Student: The target is sorbitol dehydrogenase from the Terrabacteria group: MNRLAGKRALITGGTSGIGLATAQRFVAEGARVLVTGVTPASIEEARQTLGGNVPVVQADARDLEAQRALVDRVREDFGQLDVAFLNAGVSDWRPFEEHTEESYDRLFDINVKSVFFLTQALRPLLANPSSVILNSSNSAHGGYGRSNAYAATKAAVGSLMRSWNADLLTAHGIRFNAISPGPVNTPLYAKIGIEDPAQQAAVLEAVSSGIPLGRMGTPEEIAEAVVYLASDASAFTVGQDLILDGGQTIL

The starting design is a 91-residue minibinder: MSERRKEFIEEIYEMLPRVKAVLEEEVEKEGSEVSMEYPFFFIGVFKMLISQYNKIFEENGEEPLSDEEAELLLEVLEKKIVKHLRKLLGI

Predicted starting complex, target first:
Amino acid sequence: MNRLAGKRALITGGTSGIGLATAQRFVAEGARVLVTGVTPASIEEARQTLGGNVPVVQADARDLEAQRALVDRVREDFGQLDVAFLNAGVSDWRPFEEHTEESYDRLFDINVKSVFFLTQALRPLLANPSSVILNSSNSAHGGYGRSNAYAATKAAVGSLMRSWNADLLTAHGIRFNAISPGPVNTPLYAKIGIEDPAQQAAVLEAVSSGIPLGRMGTPEEIAEAVVYLASDASAFTVGQDLILDGGQTIL
Amino acid sequence: MSERRKEFIEEIYEMLPRVKAVLEEEVEKEGSEVSMEYPFFFIGVFKMLISQYNKIFEENGEEPLSDEEAELLLEVLEKKIVKHLRKLLGI
Repeated sequence: MNRLAGKRALITGGTSGIGLATAQRFVAEGARVLVTGVTPASIEEARQTLGGNVPVVQADARDLEAQRALVDRVREDFGQLDVAFLNAGVSDWRPFEEHTEESYDRLFDINVKSVFFLTQALRPLLANPSSVILNSSNSAHGGYGRSNAYAATKAAVGSLMRSWNADLLTAHGIRFNAISPGPVNTPLYAKIGIEDPAQQAAVLEAVSSGIPLGRMGTPEEIAEAVVYLASDASAFTVGQDLILDGGQTIL
Repeated sequence: MSERRKEFIEEIYEMLPRVKAVLEEEVEKEGSEVSMEYPFFFIGVFKMLISQYNKIFEENGEEPLSDEEAELLLEVLEKKIVKHLRKLLGI
């Protein structure tokens, strides 16, 4: 409740899933928020959900001109940033032998390269103090079959987080942390004809069998961790990667 | 394999066009932000259906799908779903 009052925040990949839930929570906590999305459809839907006071900007991670325009828009709207949640990313889980150079490059271009250069471009706008939250994955911490190249990109994000703290914490007051979500529920139930709550619960149970807590997380549960890391309550939290996976990795 | 088990497997495969149509809708809506988590959701649906069907088989005194048969079926379905999503995303 007002944990982010007056903070100026950027959320990439903010038109769906964890990003959208986080944007909603940031607004509810009093932040000024700008979010990015990729497609006109997701952008329009997010504008309806977030309301007219939240800019929703098209910014494909692999489109360099769009990324430059994003940084200019942040400068224009906010002048400086107090918070950045660099959430945009993609997953691609396949047998190791089935990756191509193209599938590998897509993962690294989006999950690593785009994050690197967006952070670099945003650095002059990041206030002292400010908080940057990176989106990793519990697959960066465990050995999950088929995660291979995807997991490597998320581990690279963790490495960047640590070195950026060494470079930028003392010099500029920027602290970096990460979240590492496990499985999060994607509610496609109505689209495939599963409208019965009991059947929906059965699907969740079936996909959750490897999760010690016995269920998938929700986007809202992940968003709560991001709010903590964005807020002054976490001012002493630096270089931490919060695993949010119901115990899947460690147990 | 009993006739009822064959019918169940066929019904599962007949759901694939519906799954593909949902993937096409989501890619049109979300573009490059569509995650490979979508196949995981649909495999969960198929796991649930197998579980419910096996319970009905056991209640009727019929042989359920073994764990090995279920795993193979799920693997085939996952490959088809993932291949379709990759095609839609150009990967």

How does it sit?

Tutor: No binder here has been made or tested; structures and binding effects alike are predictions. The binder's second helix lays Y38, F41, F42, V45 and M48 across a largely hydrophobic target patch including L188, Y189, I192 and V203. Its first helix forms salt bridges with target K191 and E45, the following loop meets target V38 and S91, and its third helix reaches target D92 and R146.

Student: Before I order V22->W, S32->I and M36->L together, do they hurt binding?

Tutor: Yes, predicted binding suffers. In the parent sequence, our best so far, V22 touches target K191, while the loop's S32 and M36 make backbone hydrogen bonds to target R106 and S91. The variant cannot be placed reliably, so contacts offer no explanation.

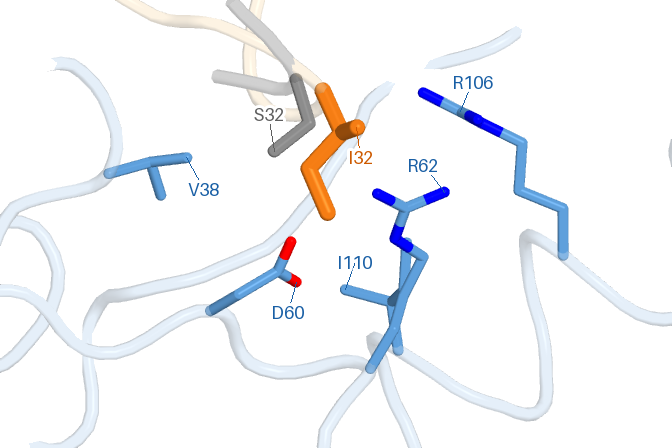
S32->I near target V38, D60 and R106, with the old side chain gray, the new orange and target residues blue. Here and below, any dashes link polar atoms that lie close in one sampled model; only those that persist from model to model count as bonds in the text.

Student: Do V22->I and E26->F undermine what the parent sequence does well?

Tutor: Yes, they are predicted to undermine it. Both lie in the first helix beside target K191. Phenylalanine cannot keep E26's salt bridge to that lysine, a plausible cost, though the new pose is too uncertain to tell.

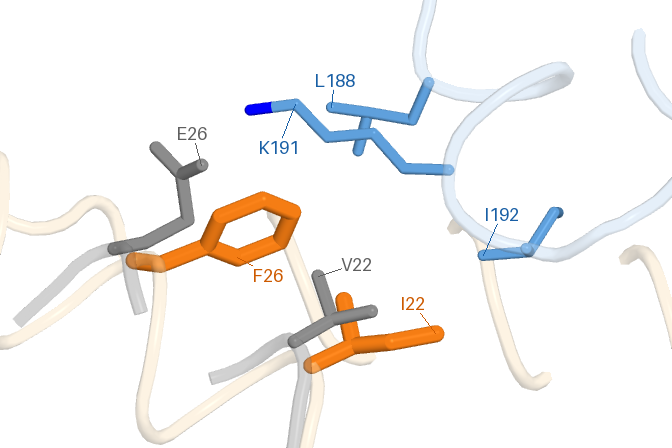
V22->I and E26->F beside target L188, K191 and I192.

Student: Could you check whether R18->K gives the target a stronger partner?

Tutor: Yes, a stronger predicted partner, and the new parent sequence. In the first helix, arginine only grazes target K191, I192 and G193; lysine settles against I192, as does binder V19. The smaller side chain may fit more closely, although binder E25 loses its salt bridge to target K191.

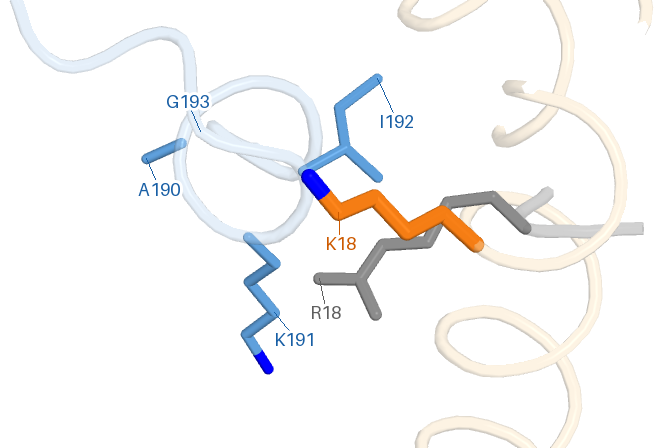
R18->K beside target K191, I192 and G193.

Student: How does a variant with E37->N, F41->L and F42->H fare?

Tutor: Far worse, by prediction. In the second helix, N37 gains a hydrogen bond to target S91, and H42 keeps its predecessor's neighbors. But where F41 spans target N185, T186, L188, Y189 and M216, leucine reaches only L188. That loss may matter, though this step doesn't isolate it.

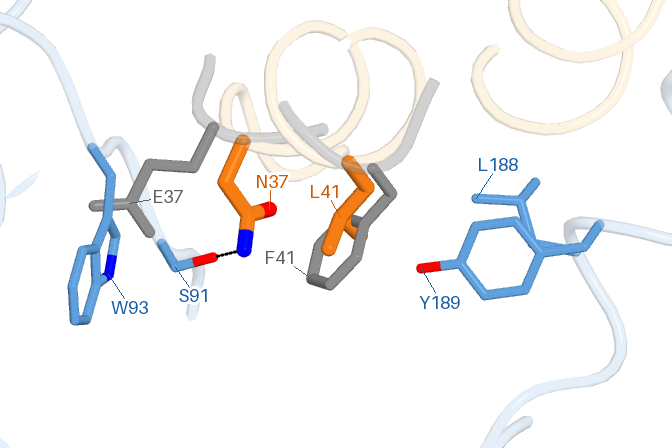
F41->L and E37->N near target S91, W93, L188 and Y189, with the old binder overlaid on the new pose.

Student: Do Y38->D and R86->K leave affinity intact?

Tutor: No, computed affinity drops. Aspartate gives up the tyrosine's contact with target T186 and L188. In the third helix, lysine loses arginine's salt bridge to target E98 and hydrogen bond to the target W93 backbone, yet stays near the target's positive R94.

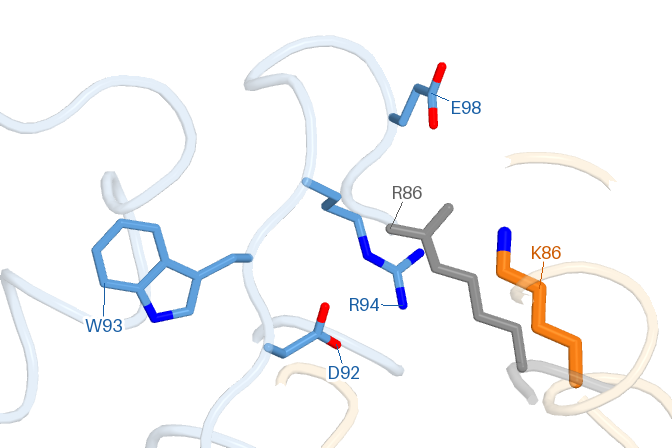
R86->K beside target D92, W93, R94 and E98.

Student: True or false: M36->H with Y38->V makes a weaker binder.

Tutor: True, it is predicted to be weaker. Histidine touches target S91 but lacks M36's backbone hydrogen bond, and the short valine keeps target L188 while losing T186. Either could contribute.

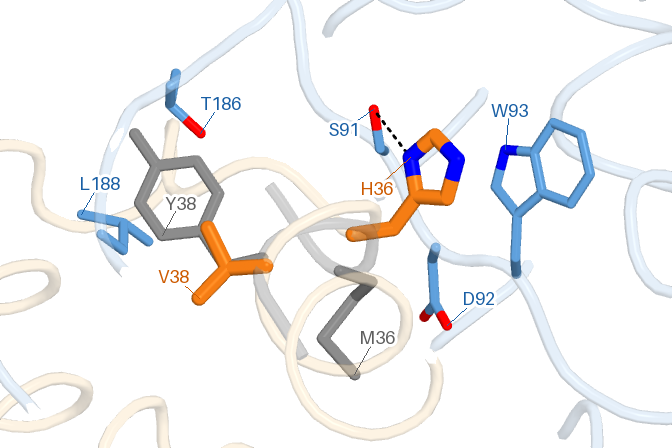
M36->H and Y38->V near target S91, D92, T186 and L188.

Student: Before G31->E and K47->E go on the order sheet, do they hurt binding?

Tutor: Yes, modelled binding suffers. E31 in the loop gains contact with target V38 and T39, and position 47 still meets target A206. Those contacts don't explain the decline, though binder F41 loses some of its reach.

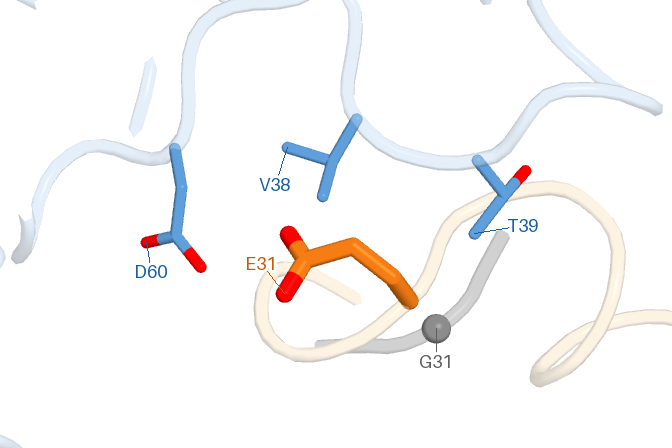
G31->E near target V38, T39 and D60.

Student: Does M48->S undermine the parent sequence?

Tutor: Yes, it lowers expected binding. From the second helix, methionine stretches across target I194, Q199, A202 and V203, whereas serine reaches only V203. A small polar group probably leaves too much of this greasy surface uncovered.

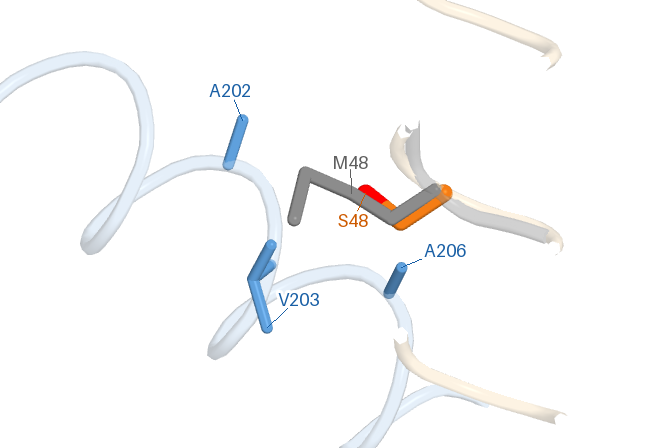
M48->S near target A202, V203 and A206, with the old binder overlaid on the new pose.

Student: Would K29->R with E33->W give the target a stronger partner?

Tutor: Yes, a stronger one by prediction, and both carry forward. R29 keeps the backbone hydrogen bond to target T39 and salt bridge to E45, and now rests against target S42 and E45. In the loop, tryptophan extends contact from target V38 to G13, G37 and A88. Either could supply the gain.

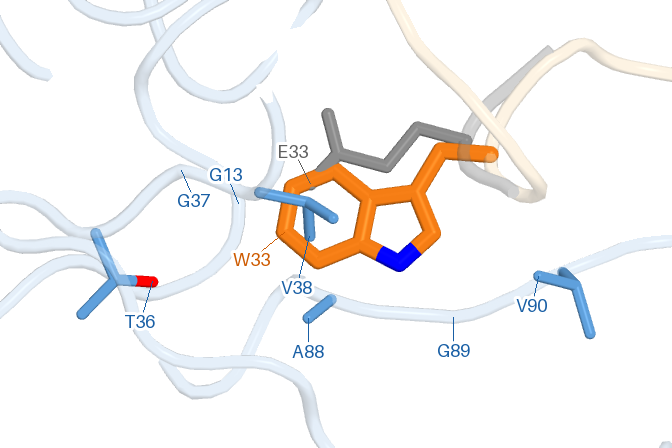
E33->W among target G13, G37, V38 and A88.

Student: Briefly, how does E30->Y fare?

Tutor: About equally in the predictions, so the parent sequence stays. This first-helix glutamate only brushes the target, while tyrosine leans on target S16 and S42. Binder E37 loses a hydrogen bond to target W93, perhaps offsetting that.

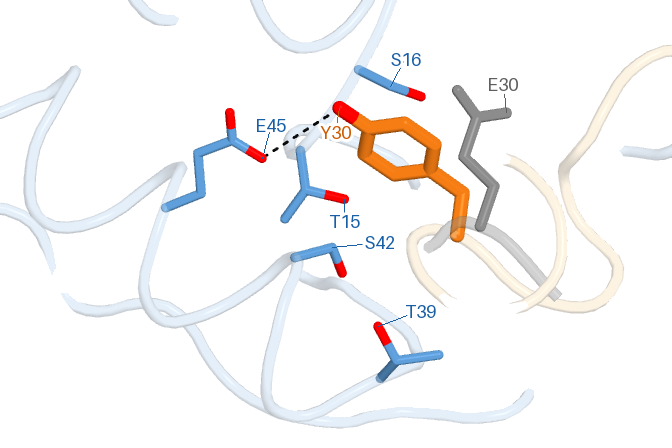
E30->Y near target S16, T39, S42 and E45.

Student: Is affinity intact after G31->N, W33->N and F41->Y?

Tutor: No, predicted affinity drops sharply. Both loop asparagines hardly reach the target, and the tryptophan's broad contact is gone. Y41 hydrogen-bonds to the backbone of target T186 but loses N185, Y189 and M216. Its hydroxyl may fit poorly, but the effects can't be separated.

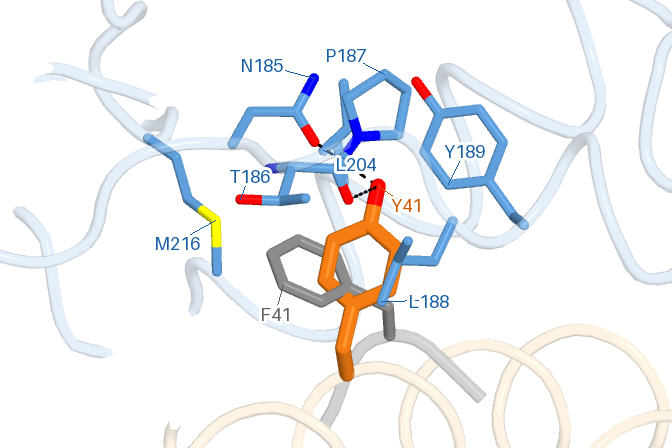
F41->Y among target N185, T186, Y189 and M216.

Student: True or false: E30->Y, W33->E and F40->M together weaken binding.

Tutor: False, predicted binding strengthens, and this becomes the parent sequence. Y30 hydrogen-bonds to target E45, and the restored E33 to target T15. In the second helix, F40 only skims target V207, whereas flexible methionine nestles against V207 and M216. Since E30->Y alone is about neutral, the gain presumably needs at least one of its companions.

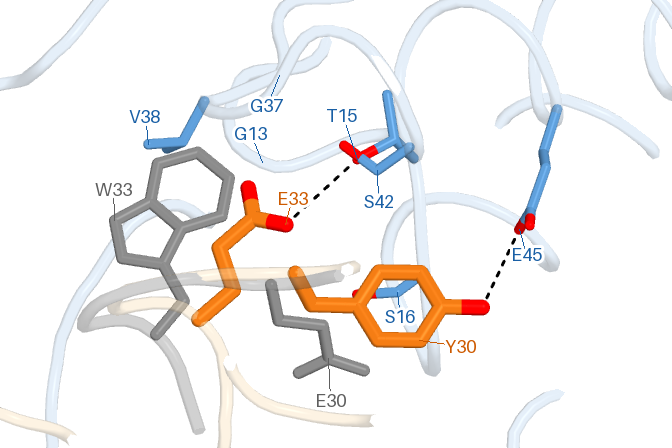
W33->E and E30->Y near target T15, S16, V38 and E45.

Student: Before I order F42->Y, V45->F and I91->Q, do they hurt binding?

Tutor: Yes, predicted binding suffers badly. F42 and V45 sit in the hydrophobic patch around target I192, and the terminal I91 lies against target D92 and R106. Larger side chains might crowd that patch, but without a reliable pose this is conjecture.

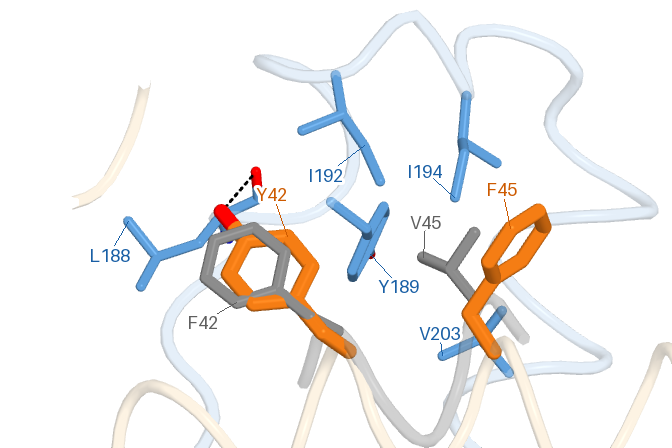
V45->F and F42->Y beside target L188, Y189, I192 and V203.

Student: Do S32->M and Q52->L undermine the parent sequence?

Tutor: No, the variant is predicted to keep pace, though it isn't carried forward. Methionine reaches from the loop to target R62 and V90, for no evident benefit. Q52 in the second helix scarcely meets target Q199, and leucine finds no lasting partner.

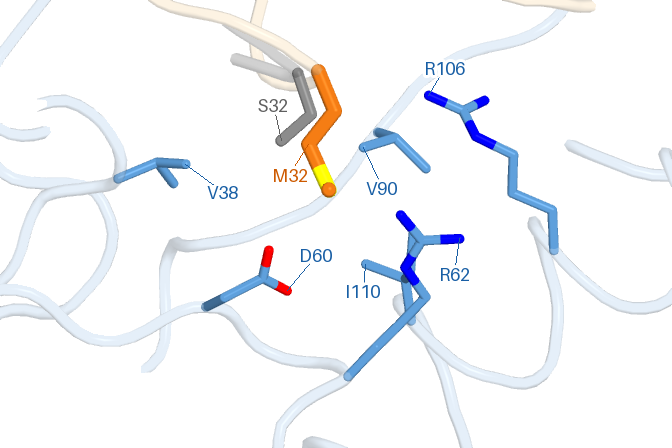
S32->M near target R62, V90 and R106.

Student: Could you check whether K18->Y, R29->S and M48->Q make a stronger partner?

Tutor: No, a far weaker one is predicted. Y18 adds a hydrogen bond to the backbone of target K191, but serine forfeits the salt bridge to target E45, and glutamine keeps target A202 while losing Q199 and V203. That echoes the earlier polar substitution at 48.

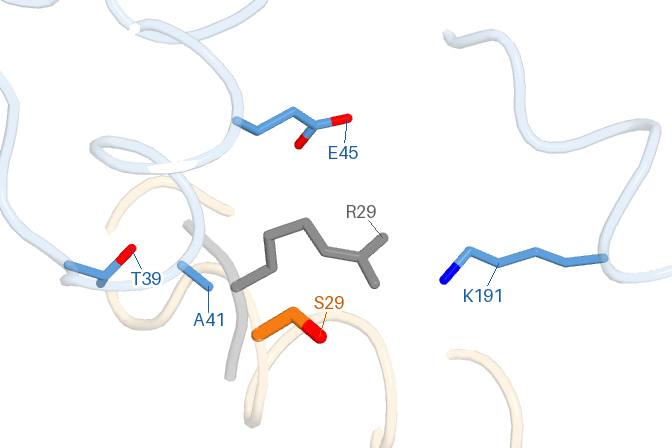
R29->S near target T39, E45 and K191.

Student: How does F41->L fare by itself?

Tutor: Worse, as modelled. Leucine retains target T186, Y189 and M216 but loses N185, L188 and L204. This step isolates the position and suggests that being hydrophobic is not enough: the ring's breadth seems to matter.

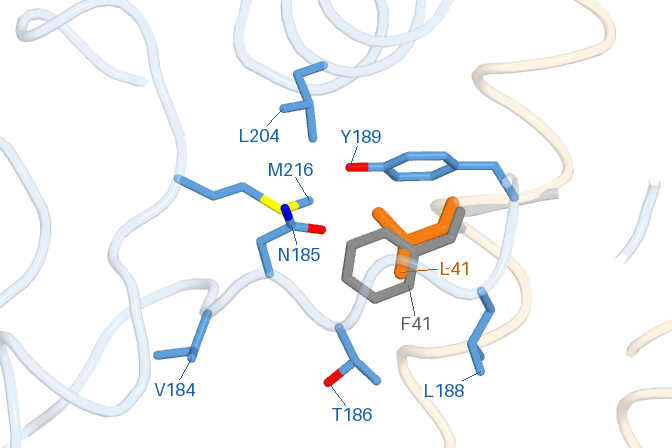
F41->L among target N185, L188, Y189, L204 and M216.

Student: Do M36->L, Y38->V and I91->D leave affinity intact?

Tutor: No, expected affinity falls steeply. Position 36 loses its backbone hydrogen bond to target S91, and valine again misses target T186. Aspartate gains a salt bridge to target R94 but surrenders the backbone hydrogen bond there, along with contact to target D92 and R106.

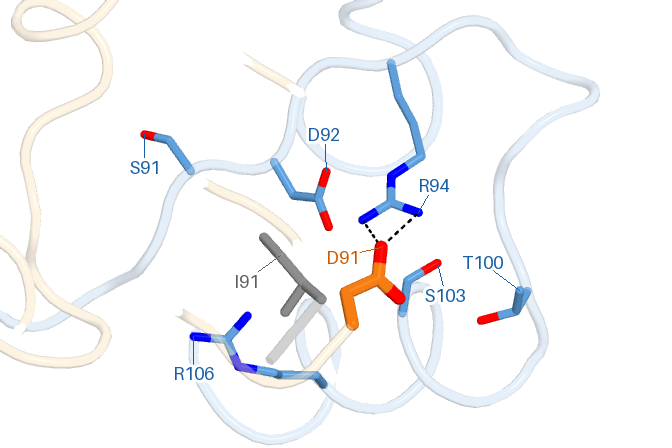
I91->D near target D92, R94 and R106.

Student: Which design comes out best overall?

Tutor: The one with R18->K, K29->R, E30->Y and F40->M, predicted to bind far better than the start, with a confidently modelled interface: MSERRKEFIEEIYEMLPKVKAVLEEEVERYGSEVSMEYPMFFIGVFKMLISQYNKIFEENGEEPLSDEEAELLLEVLEKKIVKHLRKLLGI

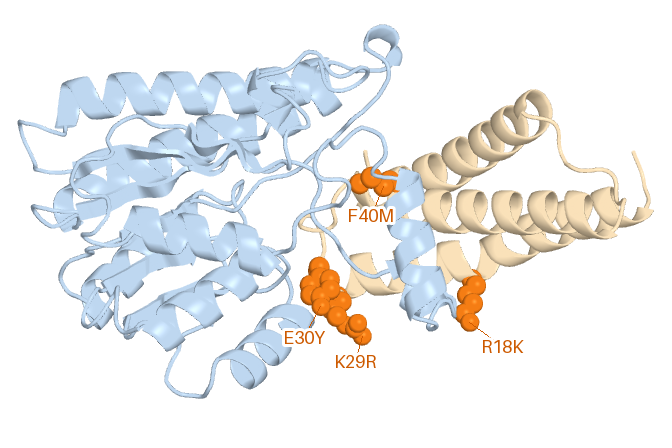
The final complex, with the target pale blue, the binder pale orange and side chains differing from the start as orange spheres.

Student: So what does this target want from a binder?

Tutor: The predictions favor a hydrophobic second helix against target L188, Y189, I192 and V203. Single substitutions support phenylalanine at binder position 41, long nonpolar methionine at 48 and, in the first helix, lysine over arginine at 18.

Grouped substitutions give less direct support for the binder's aromatic Y38 and F42, compact V45, flexible M36 and M40, and nonpolar I91. Around that core, the favored design pairs binder E26, R29 and R86 with target K191, E45 and D92, respectively.

The predictions argue against shrinking the core side chains, making them polar or giving up those salt bridges. Extra contact at the rim, as at binder positions 30 and 32, does not by itself assure better predicted binding.